Designing a minibinder against an Acinetobacter HTH tetR-type domain-containing protein

Target sequence: MNEVELDKNFKSSKEKAILETAYNLFKRQDYFRIGIDRIIEEAVVAKMTFYKYFPSKHQLILECLKYEIWIIQNTLNTRISSARPNGTMACLQTIYQWHLEQLSELDYRGNLIVKASIELSHLPEARLIIAVYNSWLFDLISILLEDLHITDKTLPQVIFNLLSGILLPTSLYVPCWSDIEYMITTVQTIKHPIN

Starting minibinder: MEEEKEAEKKLLKKVKRRGFDSVEAYFDYKLALLKLSLRANRPEFKSREEFKSVVKDVFSLLLQQFAPYRPLYEKKEEYEEEIVEEIWDEQ

The two are predicted to dock like this:
């Protein structure tokens, strides 16, 4: 396997080491708890090398957020492609399952998108980055529902909000797939035969 | 070039399944949504340079959804400057 081809978005192995180290640290703890000195030490790079690639902790956090989005989009696109032969409902279920799987991480307190929504909500760039991701996920859900002949504008928003809610560490409950499937099939039945 | 053409065909098939006549039509729709978000947040930026930096970041994320469709990537800097001109400069 060629490691260079797998590192398409990195300028060097040092940049990759810094970003991946920071990414893993931020996944385990809140952004504000992780200082640059700890990242440098764990990534085994000099402080000057860190600043060559990341002018500030703020910029590194934004790059980690964009890295998480890249990982999520590639993961979901791959899983949906694998689920496609089993039908559109299976594709929707795999999106749900991905969200559920995030809760299995040790000491789960939200993924980087949830943490950014809480800790970085005062930063307009972070809000815009999250909005671009949310638009992508909403479109993905909407398109799959259209494949089931559901053109209702409300259902995609409801499902998007339910899935996003799974990721909140303060969520009151996690809906089971059968609840989501019931909503989809109920809307499909009402809209299709009675119009 | 050949890899780009194969990726373009896959993207076009996906885009047409979503109800758009072309990759560009779907991109124009997504760009319009991005511009709405940028306009809503425009007052929170303190300088053209800050705004342009943010535009570069969020536009790159949009392009990532269309990777590796070369016609959009070849115009990346043109789109970024047009967004800044439209939303920041033409106030």

Every structure and every effect on binding described here comes from computation rather than experiment.

With the starting design as the reference, what does Leu61Val do in the binder's third helix? Result: predicted binding is essentially unchanged, and the edit is set aside. Like leucine, the shorter, branched valine rests against the target's Lys66 and Ile129, and it also meets Val132 without clear benefit.

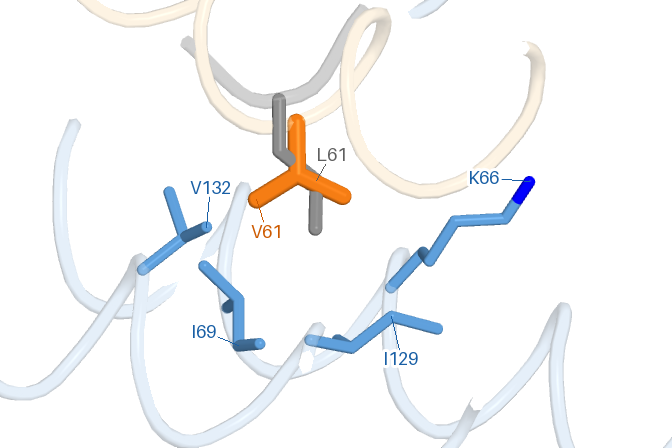
Leu61Val near target Lys66, Ile69, Ile129 and Val132, with the old side chain gray, the new one orange and target residues blue. Throughout, dashed lines are the polar contacts of just the one model drawn; the discussion ignores those that don't recur across predictions.

How does Gln64Leu fare, one turn along that helix? Result: it is predicted to impair binding and is dropped. Glutamine lies against the target's Trp70 and hydrogen-bonds to its Gln73. Leucine cannot make that bond, which may explain the loss, though the variant cannot be placed reliably.

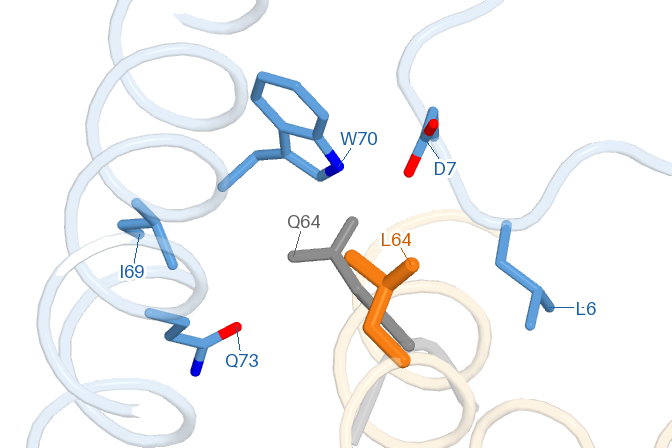
Gln64Leu with target Ile69, Trp70 and Gln73.

What about Arg17Lys and Arg18Leu in the first helix? Result: the pair is predicted to improve binding and becomes the reference. Lysine keeps the salt bridge to target Asp147 and fits against that residue, though it remains near the like-charged Arg84. Leucine retains contact with target Ile143 and adds Asp139, while binder Lys14 also reaches Ile143. Better nonpolar cover of Ile143 is a plausible cause, but this trial cannot separate the edits.

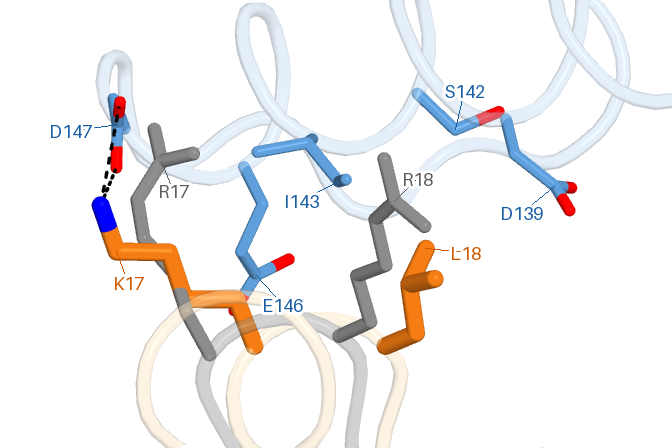
Arg17Lys and Arg18Leu near target Asp139, Ile143 and Asp147, with the old binder laid onto the new pose.

What follows from Asn41Val in the second helix with Gln65Glu in the third? Result: the combination is predicted to be neutral, so the reference stands. Valine gives up a hydrogen bond to target Arg127, keeps Pro124 and adds Leu128. Glutamate stays against target Trp136 but loses glutamine's bond to the Val132 backbone, and binder Leu18 loses touch with Asp139. Gains and losses may cancel.

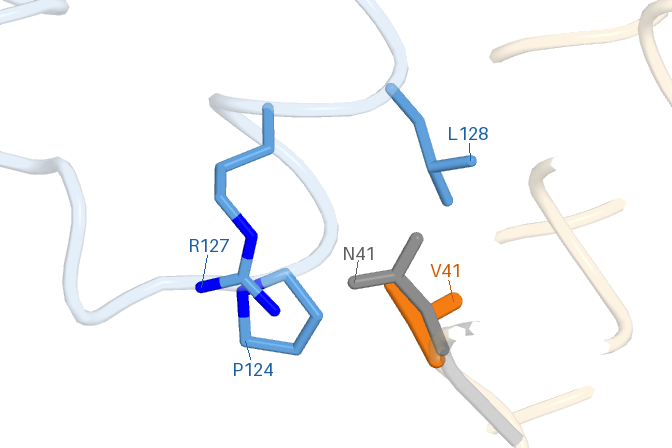
Asn41Val with target Pro124, Arg127 and Leu128.

What happens with Asp57Met in the third helix? Result: predicted binding is reduced, and the edit is not adopted. Aspartate forms a salt bridge with target Lys66, despite sitting near the acidic Glu63 and Glu125. Methionine trades this for packing against the target's Leu62, Lys66 and Ile129, while binder Glu50 now approaches Glu125. Here the packing apparently fails to offset the lost bridge and new repulsion.

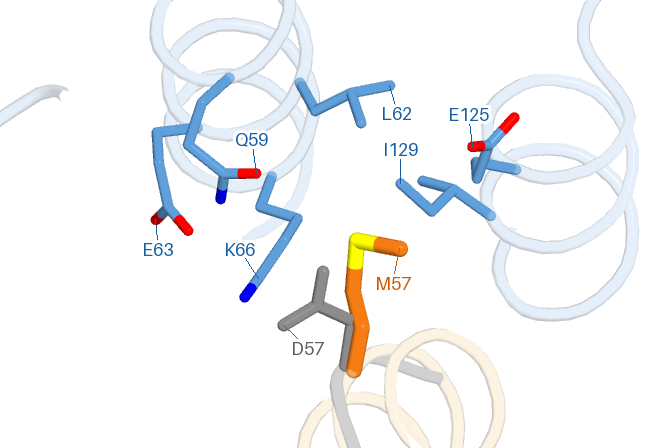
Asp57Met among target Leu62, Glu63, Lys66, Glu125 and Ile129.

Does Ala67Gly, in the loop after the third helix, make a difference? Result: it is predicted to be neutral and is left out. Alanine only grazes target Leu6, and glycine makes no lasting contact, so the methyl group seems to contribute little.

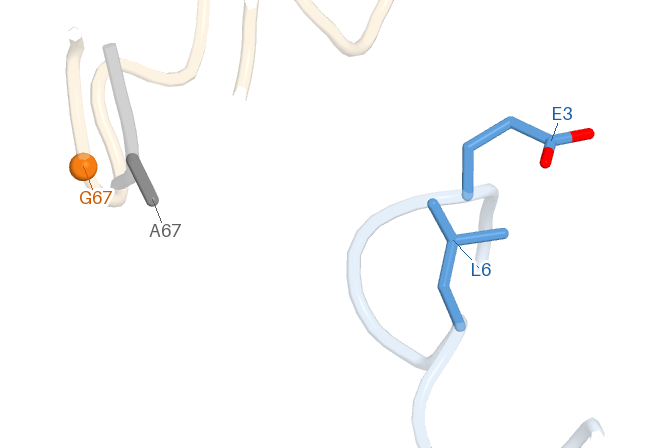
Ala67Gly near target Glu3 and Leu6.

How do Lys30His in the second helix and Leu62Trp in the third perform together? Result: they are predicted to be strongly deleterious and are discarded. Lysine hydrogen-bonds to target Ser135 and forms a salt bridge with Asp139, roles that the shorter, mostly uncharged histidine is ill suited to fill. Binder Leu62 only brushes target Val132, but tryptophan may be too bulky there. The variant's position is uncertain, and either edit could be responsible.

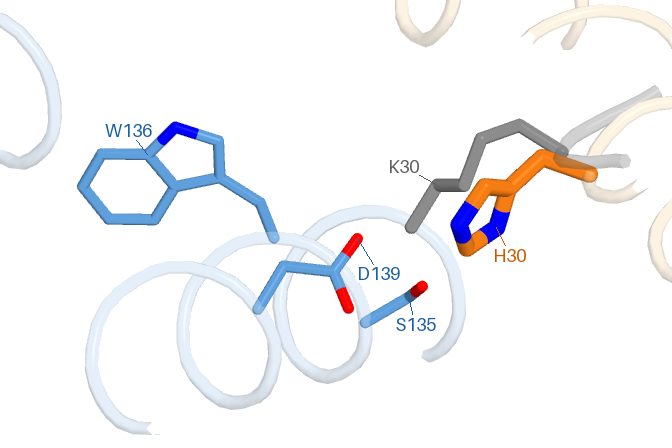
Lys30His with target Ser135, Trp136 and Asp139.

What of Lys14Phe in the first helix, with Phe45Ala in the loop after the second? Result: predicted binding is greatly reduced, and neither edit is kept. In the reference, Lys14 leans on target Ile143 and Phe45 on Pro124. Losing one ring could leave a cavity, and adding another could cause crowding, but no dependable model of the complex emerges to decide between them.

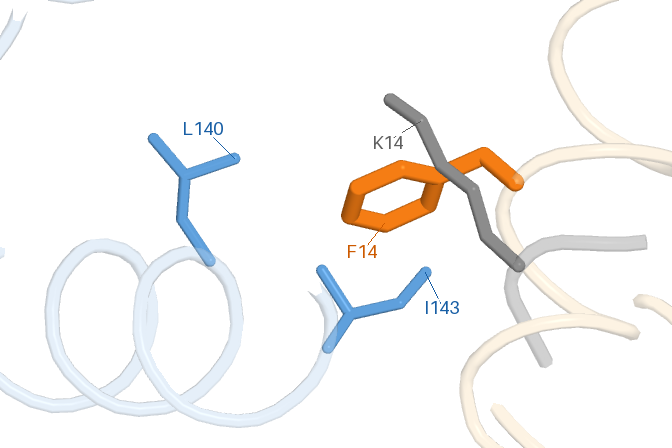
Lys14Phe near target Leu140 and Ile143.

What happens when Asp57Met and Leu61Val are combined? Result: predicted binding is improved, and this becomes the reference. Methionine again forfeits the salt bridge and lies against the target's Leu62, Glu63, Lys66 and Ile129. Valine holds the contacts leucine has by now with Ile69, Ile129 and Val132, and adds Lys66. Elsewhere on the binder, Ser60 gains a hydrogen bond to Lys66 and Leu62 settles against Val132, while Gln64 meets Lys66 and loses its bond to Gln73.

Neither edit helped alone, although Leu61Val was tested on the starting design. Perhaps the smaller valine lets the helix settle in a way that suits methionine, one turn away.

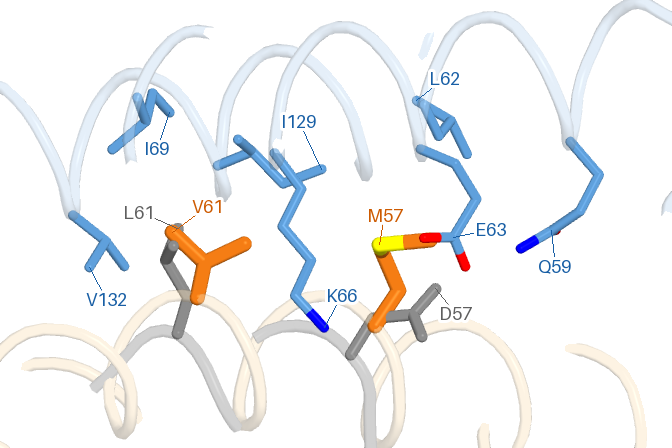
Asp57Met and Leu61Val with target Leu62, Glu63, Lys66, Ile69, Ile129 and Val132.

How does the third helix respond to Val54His and Met57Phe? Result: the pair is expected to hurt badly and is rejected. Valine sits against target Glu125, and flexible methionine fits between Leu62, Glu63, Lys66 and Ile129. Rigid rings may not fit these spaces, but the variant has no trustworthy placement, and neither edit can be singled out.

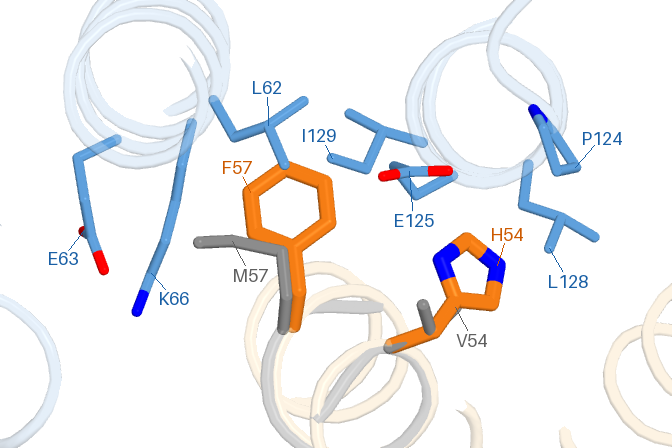
Met57Phe and Val54His near target Leu62, Lys66, Glu125 and Ile129, with the variant laid onto the earlier design's pose.

What does Gln64Leu do on the current reference? Result: this time it is predicted to be beneficial, and it is carried forward. Leucine keeps glutamine's contacts with target Lys66 and Trp70 and adds the nonpolar Ile69. When first tried, the edit sacrificed a hydrogen bond to Gln73. That bond is already gone, so the extra packing probably comes at little cost.

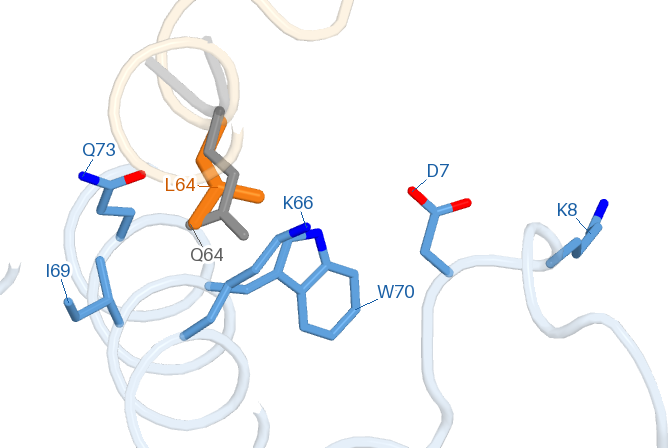
Gln64Leu with target Lys66, Ile69, Trp70 and Gln73.

And Ser37Asp, in the second helix? Result: it is expected to help and joins the reference. Serine has only a glancing contact with target Leu128, and aspartate skims Leu128 and Ala131. These faint contacts do not explain the gain.

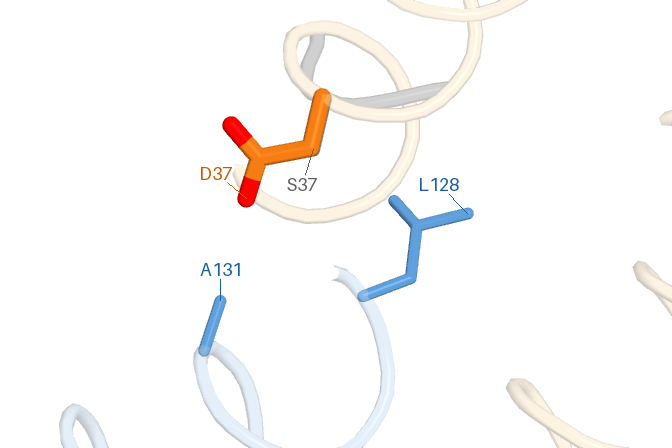
Ser37Asp near target Leu128 and Ala131.

What comes of Tyr26Trp with Asn41Val, both in the second helix? Result: they are predicted to impair binding, and the reference is retained. Tyrosine hydrogen-bonds to target Asp139, which tryptophan scarcely reaches. Valine again exchanges the Arg127 hydrogen bond for contact with Leu128. Binder Glu44 gains a salt bridge to Arg127, while Leu18 loses contact with Asp139. Since Asn41Val was earlier part of a neutral pair, suspicion falls on Tyr26Trp, without proof.

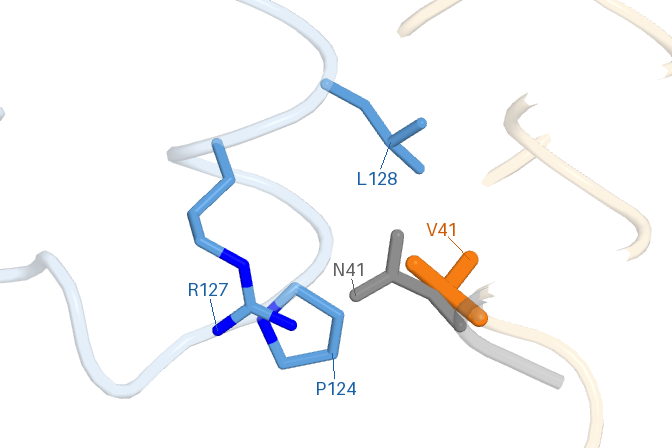
Asn41Val beside target Pro124, Arg127 and Leu128.

How about Tyr26Phe, paired with Gln65Ile in the third helix? Result: predicted binding is reduced, so both are set aside. Phenylalanine lacks the hydroxyl that bonds to target Asp139, while isoleucine preserves the contact with Trp136. Binder Lys17 gains contact with target Glu146, but Val61 and Leu64 both lose Ile69. Both trials that replace Tyr26 lose its hydrogen bond, suggesting that it matters, though neither isolates it.

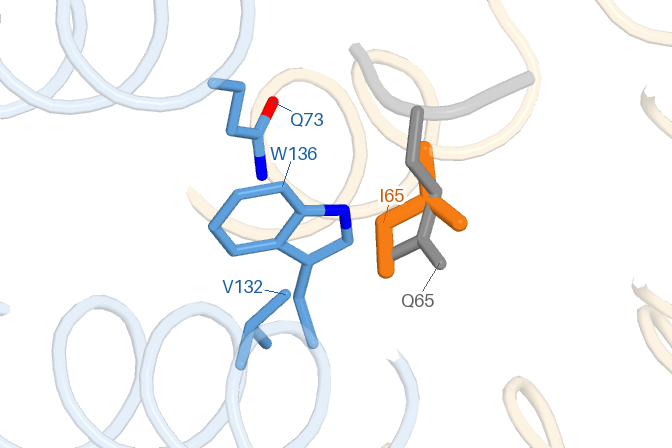
Gln65Ile with target Gln73, Val132 and Trp136.

What does Leu18Arg do, restoring the first helix's original residue there? Result: it is predicted to be deleterious, and leucine stays. Arginine touches target Asp139 and Ile143 as leucine does, and adds both a salt bridge to Asp139 and a hydrogen bond to its backbone. The contacts therefore do not account for the loss. Possibly, stripping water from a charged group beside Ile143 costs more than those bonds return.

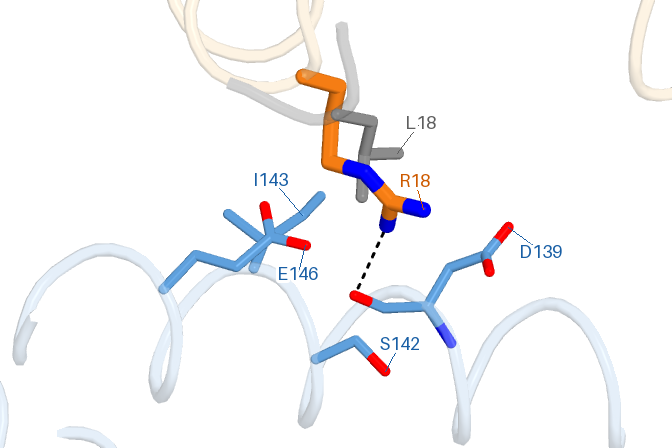
Leu18Arg with target Asp139, Ser142, Ile143 and Glu146.

The best design overall carries Arg17Lys, Arg18Leu, Ser37Asp, Asp57Met, Leu61Val and Gln64Leu. Its interface is modelled with confidence, and its predicted binding is greatly improved over the start.

Final sequence: MEEEKEAEKKLLKKVKKLGFDSVEAYFDYKLALLKLDLRANRPEFKSREEFKSVVKMVFSVLLLQFAPYRPLYEKKEEYEEEIVEEIWDEQ

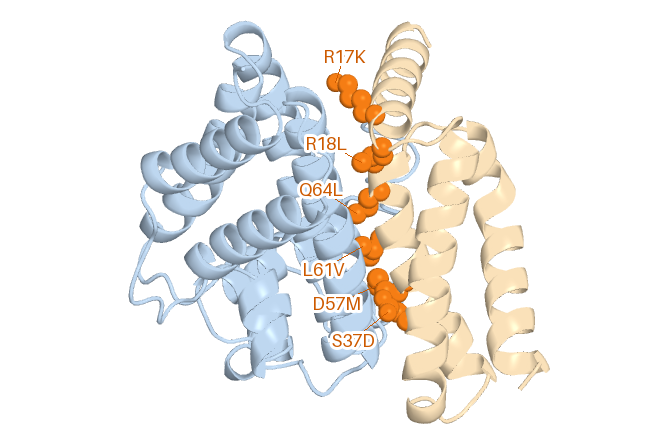
The final complex, with the target pale blue, the binder pale orange and side chains that differ from the start as orange spheres.

What, then, does this target want from a binder? The predictions favor nonpolar, nonaromatic side chains along the third helix: Met57 together with Val61, and Leu64 once those are present, covering the target's Leu62, Lys66, Ile69, Trp70, Ile129 and Val132. They prefer leucine to arginine at binder position 18, beside target Ile143, and aspartate to serine at 37, for unclear reasons.

Around that packing, the favored design keeps polar partners: Lys17 for target Asp147, Tyr26 and Lys30 for Asp139, Asn41 for Arg127 and Ser60 for Lys66. Binder Phe45 meets target Pro124, Leu38 and Val58 meet Leu128, and Gln65 meets Trp136.

The predictions argue against Met57 or Leu64 without their supporting edits. They also counsel caution about replacing Tyr26, Lys30 or Phe45, or placing rings at binder positions 14, 54, 57 and 62, although those changes were tested only in pairs.